# A nanobody against the helix and strand of a DUF2007 domain

The binder covers a surface made of a helix, a neighbouring strand and the C-terminal tail of its target, a DUF2007 domain-containing protein from Flavobacteriaceae.

Target sequence: MENKDYIRIFTGSDIQGTFIKSKLEEVGISPIIKNETESARLAGFGPSVVNQVQIFVHKDEHTAALEILATVDGGVN

Starting nanobody: QLQLVESGGGLVQAGGSMRLSCAASRNVEYDLVGWHRQAPGKQRELVAKILVGVIKYADSVKGRFTISRDNTKNTVYLQMNSLKVEDTAVYYCAAFDHAEGEQYWGQGTQVTVSS

Backbone model:
């Protein structure tokens, strides 16, 4: 993603990513989702990191998106 | 990629105060930074965590401990007041970088509370 107005806020499983996406959408944030497994498959490499996704949000939504992440208790802490 | 170094631990009398520091090798404002502790024979437990403006405490320390962050020093603090013998543990700083999906731990600092 070359758009300087978007910031990556998450890399992890597609299961966690789908949950985070749904929480962001509940508050009106429309994230951009990049599927690392699909990108690797299309380039002919096959997946070495299965079910990994990246989530990006517009820089104006960055703080609000991180507060959503903070409430979703998904860390390994 | 991210190094965390704890300091400030030691011996303190019950009822006393102590401040722990977690120095990070880069800005951690947008990382989930937390303090955990592990007493002998017990599992490691979350004490406090901070991400942006969201703070959470374990019930056992609420009202006595305060987590804070100084972004100009890349440092997260744990102010511990009204210490009790049961607060005796090794205290660890941890950071989770959601953007990269990576977790980092410090080496730990011993806190011993004597009666």
């Amino acid at each position: 993603m070359e758009n300087k107005d978007y910031i990556r806020i998450f890399t992890g499983s597609d299961i966690q990513g789908t949950f985070i996406k749904s929480k962001l959408e509940e508050v009106g944030i429309s994230p951009i989702i990049k599927n690392e497994t699909e990108s690797a498959r299309l380039a002919g490499f096959g997946p070495s990191v299965v079910n990994q996704v990246q989530i990006f949000v517009h820089k104006d939504e960055h703080t609000a998106a991180l507060e959503i992440l903070a409430t979703v208790d998904g860390g390994v802490n | 990629q991210l190094q965390l170094v704890e300091s400030g631990g030691g011996l303190v009398q019950a009822g006393g105060s102590m401040r722990l520091s977690c120095a990070a090798s880069r800005n951690v404002e947008y990382d989930l930074v937390g303090w955990h502790r592990q007493a002998p024979g017990k599992q490691r437990e979350l004490v406090a965590k901070i991400l942006v403006g969201v703070i959470k405490y374990a019930d056992s320390v609420k009202g006595r401990f305060t987590i804070s962050r100084d972004n100009t020093k890349n440092t997260v603090y744990l102010q511990m007041n009204s210490l009790k013998v049961e607060d005796t543990a090794v205290y660890y700083c941890a950071a989770f970088d959601h953007a990269e999906g990576e977790q980092y731990w410090g080496q730990g600092t011993q806190v011993t509370v004597s009666s």

All structures and outcomes here come from computer prediction, with no laboratory measurement behind them. Numbering is sequential along each chain and follows no antibody scheme. Each mutant is built from and compared with the baseline, meaning the best nanobody so far.

## The CDRs across the helix, strand and tail

What happens with leucine in place of Tyr30 in CDR1 and isoleucine in place of Gly101 in CDR3?

Result: This mutant is expected to be a far weaker binder. Tyr30 rests against His62 and Leu66 of the target helix, and Gly101 grazes target Thr11, but the mutant cannot be placed reliably. Lost aromatic packing or crowding by the branched isoleucine could be responsible.

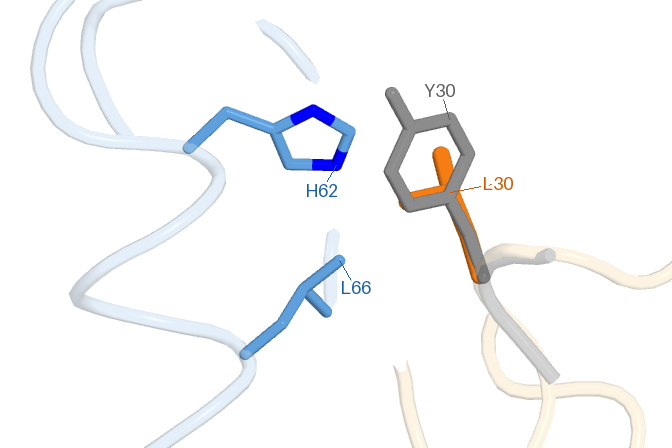
Leucine (orange) in place of Tyr30 (gray), laid onto the earlier design's pose, with target His62 and Leu66 in blue. Only one of the repeated predictions is pictured each time, with dashes for its possible hydrogen bonds; the text follows the consensus of the predictions, so the two can differ.

How does valine in place of His98, in CDR3, fare?

Result: Predicted binding is about the same. Both residues lie against target Leu69 and share a backbone hydrogen bond with target Thr11, a link that needs no particular side chain. The binder's Tyr30 gains a hydrogen bond to target Thr63, but the baseline stays.

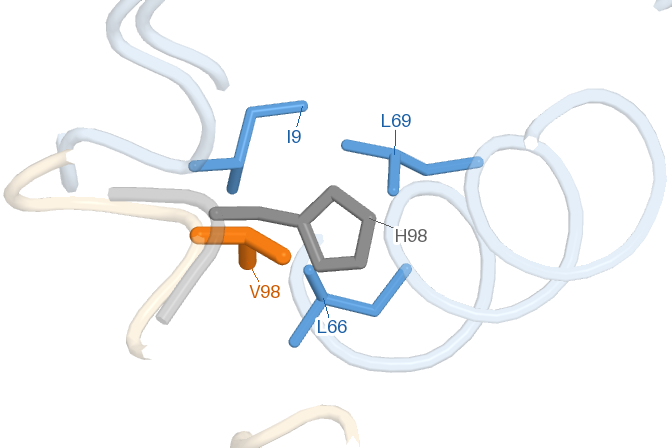
Valine in place of His98, with target Ile9, Leu66 and Leu69.

What does tyrosine in place of Lys49 do in CDR2?

Result: A much weaker binder is expected. Lys49 forms a salt bridge with Asp73 in the target's tail, whereas the mutant has no dependable pose. Losing the charge may matter, as may fitting a large, rigid ring where a flexible chain lies.

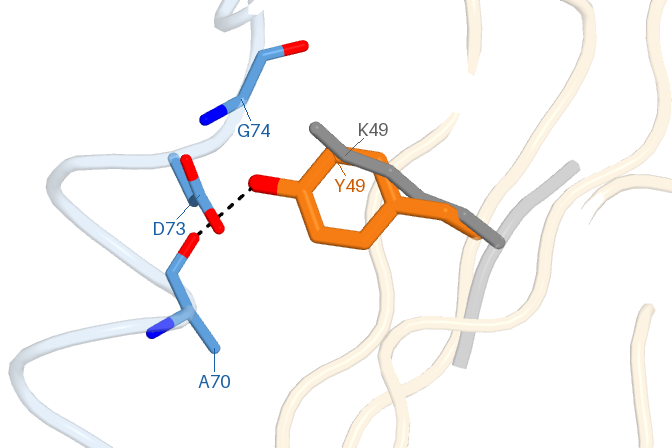
Tyrosine in place of Lys49, with target Ala70, Asp73 and Gly74.

Further along CDR2, what about arginine in place of Val54?

Result: The mutant is expected to be a weaker binder. Valine sits against Glu67 and Ala70 of the target helix, and with arginine the binder's placement becomes uncertain. Despite the nearby glutamate, a long, charged side chain seems a poor replacement for nonpolar packing.

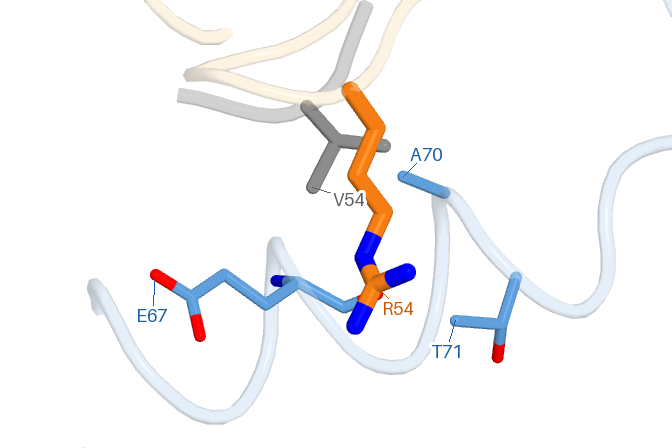
Arginine in place of Val54, with target Glu67, Ala70 and Thr71.

What follows from glutamate in place of Gln103, in CDR3?

Result: Expected binding hardly changes. Glutamine only brushes target Val76 and Asn77, and glutamate makes no lasting contact. Although the pose shifts, that light touch appears to contribute little.

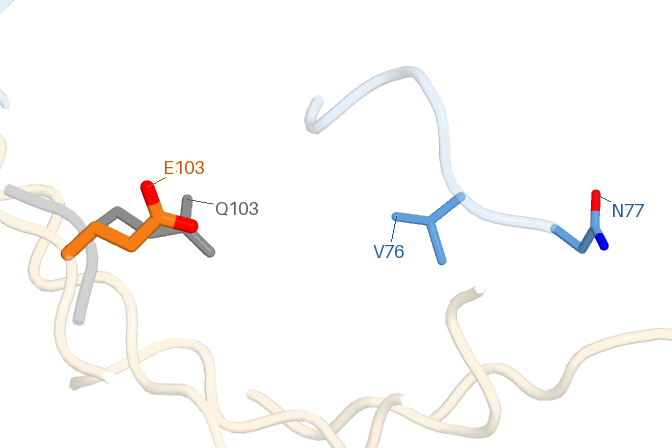
Glutamate in place of Gln103, with target Val76 and Asn77.

How does CDR2 respond to phenylalanine in place of Val54?

Result: The mutant is predicted to bind about as well as the baseline. Packing moves along the target helix from Glu67 and Ala70 to Ala70 and Thr71. Since a large ring fits, size alone probably does not explain the arginine outcome.

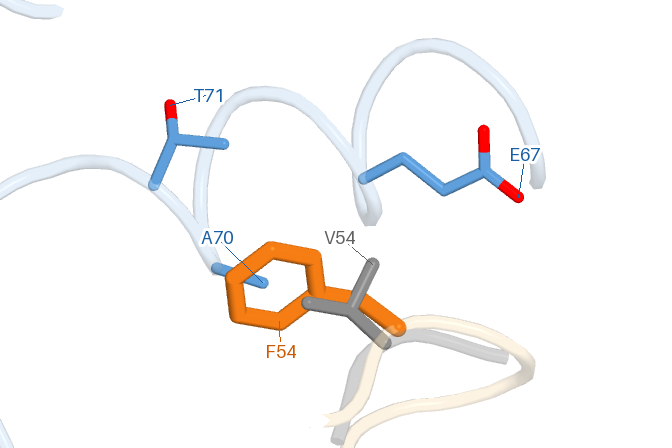
Phenylalanine in place of Val54, with target Glu67, Ala70 and Thr71.

## CDR3 beside the strand and tail

What is the effect of tyrosine in place of His98?

Result: This mutant is expected to be a stronger binder and becomes the baseline. Tyrosine keeps the backbone bond to target Thr11 and the contact with Leu69, and it also reaches target Phe10. Its larger ring plausibly covers this hydrophobic patch between strand and helix better than histidine or valine does.

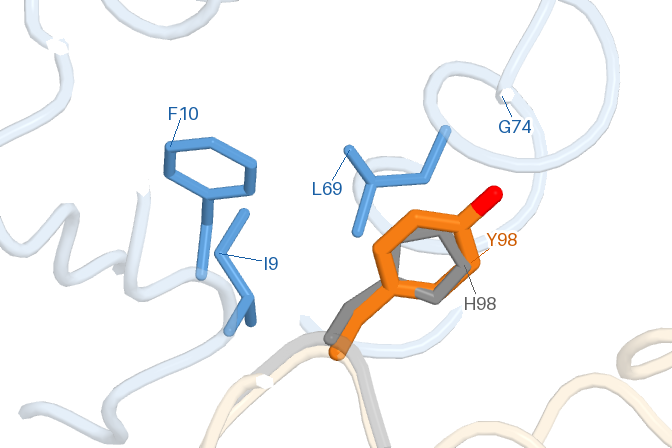
Tyrosine in place of His98, with target Ile9, Phe10, Leu69 and Gly74.

With Tyr98 carried forward, what does asparagine in place of Gly101 do?

Result: A stronger binder is predicted, and Asn101 joins the baseline. Where glycine only skims target Thr11, asparagine settles against it, suggesting that a modest polar side chain suits this polar spot. Elsewhere, the binder's Lys49 gains a hydrogen bond to the backbone of target Gly74, while its Leu51 loses contact with target Leu69.

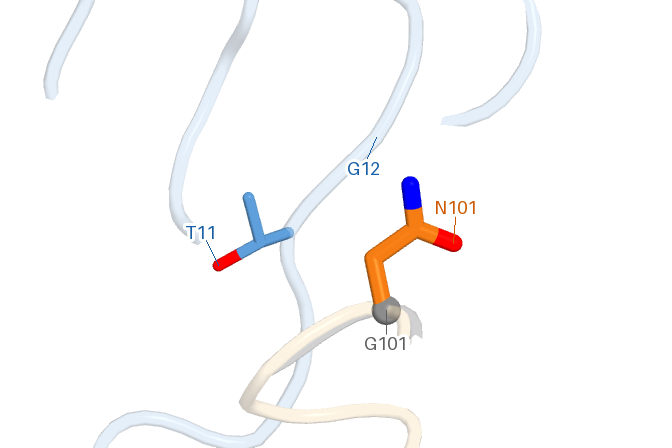
Asparagine in place of Gly101, with target Thr11 and Gly12.

At the base of CDR3, how does tyrosine in place of Ala95 fare?

Result: It is expected to give a far weaker binder. Alanine lightly touches target Asn77, and tyrosine finds no stable contact. So small a loss does not explain the outcome, though the bulky ring might disturb the loop's shape.

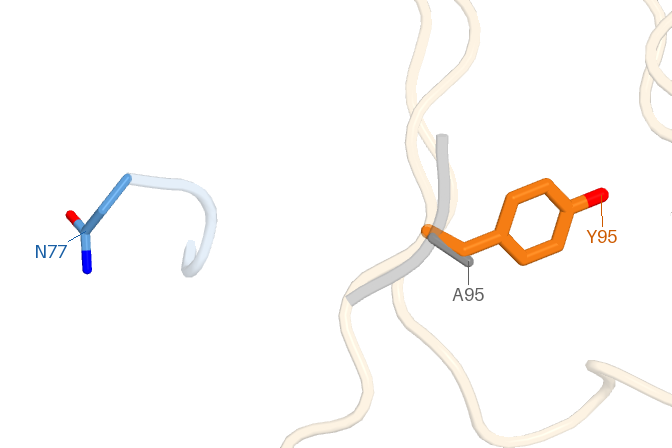
Tyrosine in place of Ala95, with target Asn77.

## The face of the helix

What comes of serine in place of Gly53 in CDR2, together with leucine in place of Glu102 in CDR3?

Result: The double mutant is expected to be a stronger binder, so both substitutions enter the baseline. Serine's hydroxyl can donate a hydrogen bond, and the residue now bonds to target Glu67, which glycine scarcely reaches. Binder position 102 has no persistent target contact before or after, and the binder's Val52 comes away from target Leu66. Neither substitution can be credited alone.

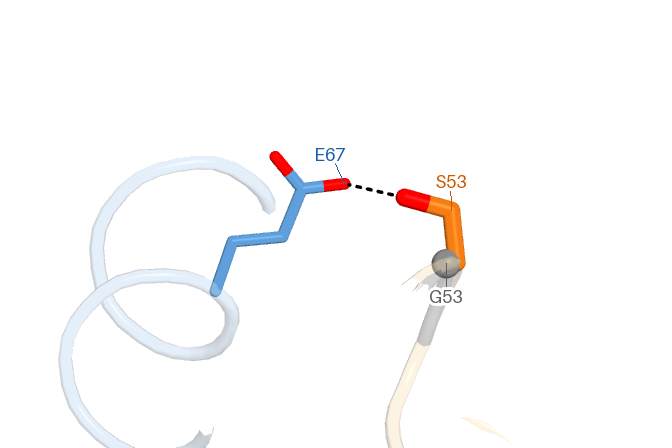
Serine in place of Gly53, with target Glu67.

What does valine in place of Tyr30 do in CDR1?

Result: The prediction is a weaker binder. Tyrosine spans target His62, Thr63 and Leu66 and hydrogen-bonds to Thr63, while valine reaches only Leu66. The binder's Val52 also takes over from Leu51 against that leucine. A short aliphatic side chain apparently cannot replace the ring's reach and its hydroxyl.

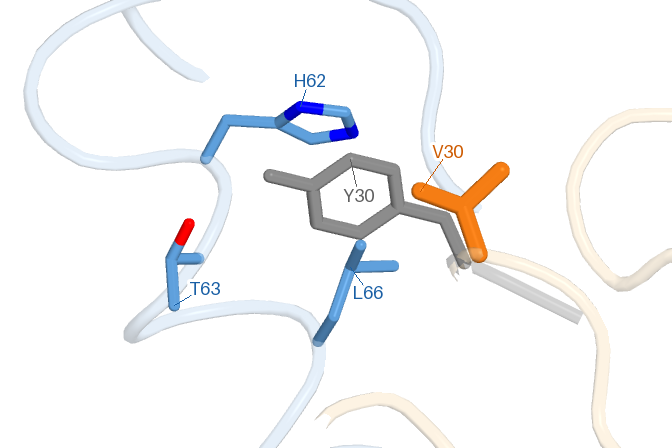
Valine in place of Tyr30, with target His62, Thr63 and Leu66.

## The strand edge, the tail and the adjoining helix

Within CDR3, what happens with glutamine in place of Ala99 and tyrosine in place of Gln103?

Result: This mutant is expected to be a much weaker binder. Ala99 nestles against target Arg8 and Ile9, and its backbone bonds to Arg8 and Thr11. Gln99 retains hydrogen bonding only with Arg8, while Tyr103 turns a glancing touch on the target's tail into packing against Asn77 and a bond to its backbone.

The pose shifts and adds some packing elsewhere, but the binder loses Tyr98's backbone bond to target Thr11 and Glu100's salt bridge with target Arg8. Disrupted pairing with the strand probably outweighs the gains, though either substitution could cause it.

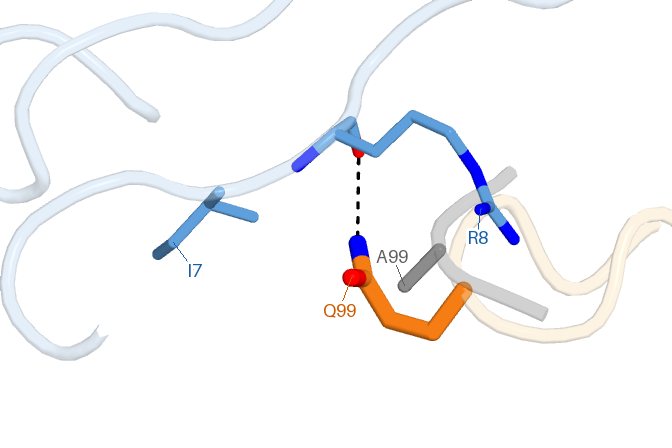
Glutamine in place of Ala99, with target Ile7 and Arg8 and the old binder laid onto the new pose.

How does histidine in place of Lys49, in CDR2, compare?

Result: Predicted binding stays level. Lysine's hydrogen bond to the backbone of target Gly74 gives way to a faint touch. The binder's Val54 picks up target Thr71, and its Leu32 leaves target Val76. Because histidine is mostly neutral, charge seems dispensable in this baseline, and tyrosine's earlier outcome may owe more to bulk.

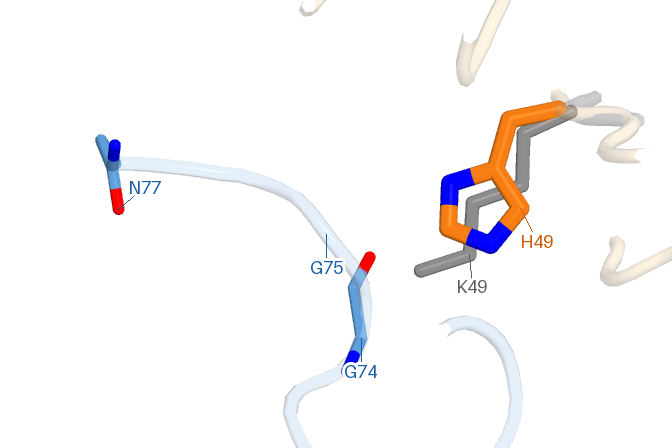
Histidine in place of Lys49, with target Gly74, Gly75 and Asn77.

What about leucine in place of Lys49, plus phenylalanine in place of Glu100 in CDR3?

Result: A far weaker binder is expected. Leucine lacks lysine's bond to target Gly74, and phenylalanine leans on target Arg8 without replacing the salt bridge. The pose moves, separating the binder's Leu32 from target Val76 and breaking Ala99's backbone bond to target Arg8. The lost charge pair is a plausible cause, but it is not tested alone.

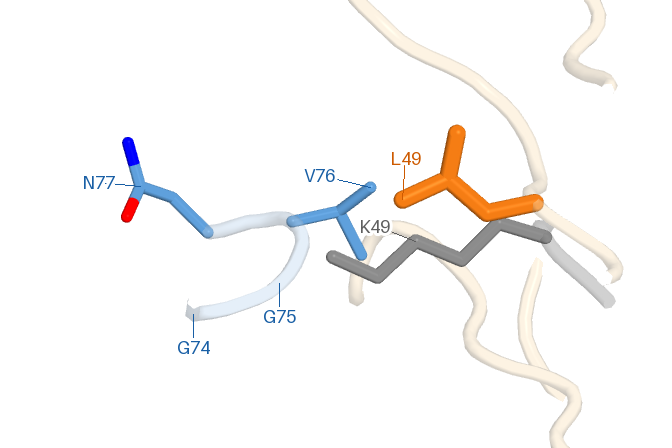
Leucine in place of Lys49, with target Gly74, Gly75, Val76 and Asn77.

What is the effect of alanine in place of Gly34 in CDR1 and isoleucine in place of Ala99 in CDR3?

Result: Together they are expected to make a much weaker binder. The baseline holds Ala99 close to the target strand, with no regular target contact from Gly34, and the mutant yields no trustworthy pose. Isoleucine may crowd the strand, or the added methyl at position 34 may strain the nanobody itself.

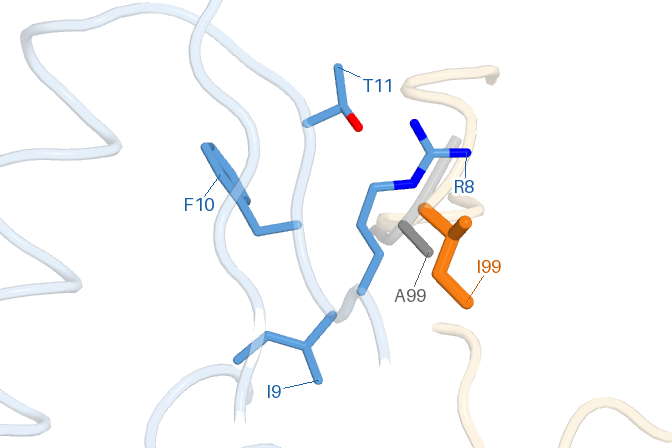
Isoleucine in place of Ala99, with target Arg8, Ile9, Phe10 and Thr11.

In CDR2, what does alanine in place of Ser53 do?

Result: Expected binding is essentially unchanged. The hydrogen bond to target Glu67 dwindles to a slight contact. The earlier gain therefore probably owes less to that bond than to replacing a flexible glycine, to Leu102, or to both.

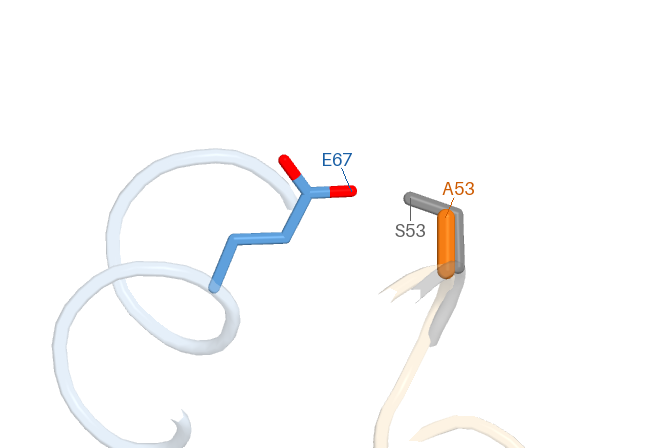
Alanine in place of Ser53, with target Glu67.

How does serine in place of Leu32, in CDR1, fare?

Result: The mutant is predicted to be a comparable binder, and the baseline stands. Leucine rests on target Val76, while the small, polar serine makes no sustained contact. This hydrophobic touch on the tail appears optional.

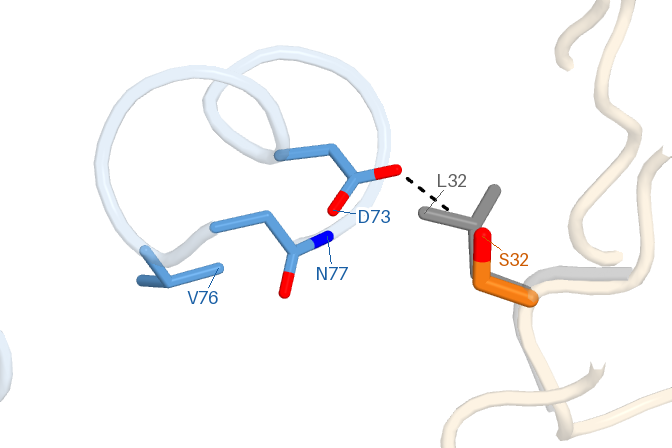
Serine in place of Leu32, with target Asp73, Val76 and Asn77.

## The whole interface

The best design carries serine in place of Gly53, tyrosine in place of His98, asparagine in place of Gly101 and leucine in place of Glu102. It is expected to be a far stronger binder than the starting nanobody, and its interface is modelled with confidence.

Final sequence: QLQLVESGGGLVQAGGSMRLSCAASRNVEYDLVGWHRQAPGKQRELVAKILVSVIKYADSVKGRFTISRDNTKNTVYLQMNSLKVEDTAVYYCAAFDYAENLQYWGQGTQVTVSS

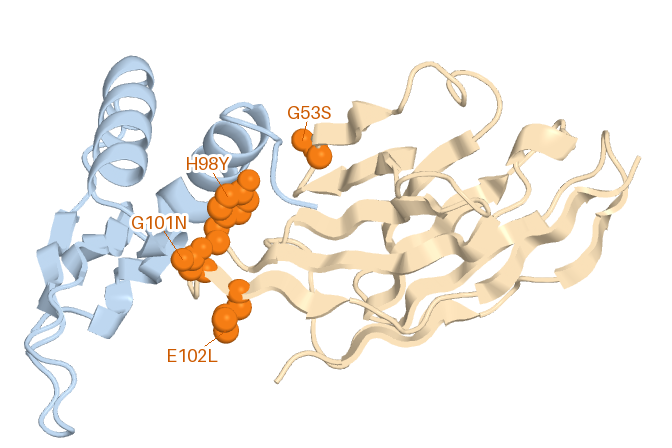
The final complex, with the target pale blue, the binder pale orange and side chains that differ from the start as orange spheres.

Along the target strand, the predictions favor a CDR3 whose backbone bonds to target Arg8 and Thr11. The preferred loop has tyrosine at 98, a small alanine at 99, glutamate at 100 opposite the arginine, and asparagine at 101, although the evidence for 99 and 100 comes only from double mutants. Against the helix, they favor tyrosine at binder position 30 and nonpolar packing from CDR2, with valine or phenylalanine at 54 and serine or alanine at 53.

Near the tail, lysine or histidine serves at binder position 49, and the contacts from 32 and 103 seem to matter little. The predictions argue against tyrosine at 49 or 95, arginine at 54, a short side chain at 30, and combinations that loosen CDR3 from the strand.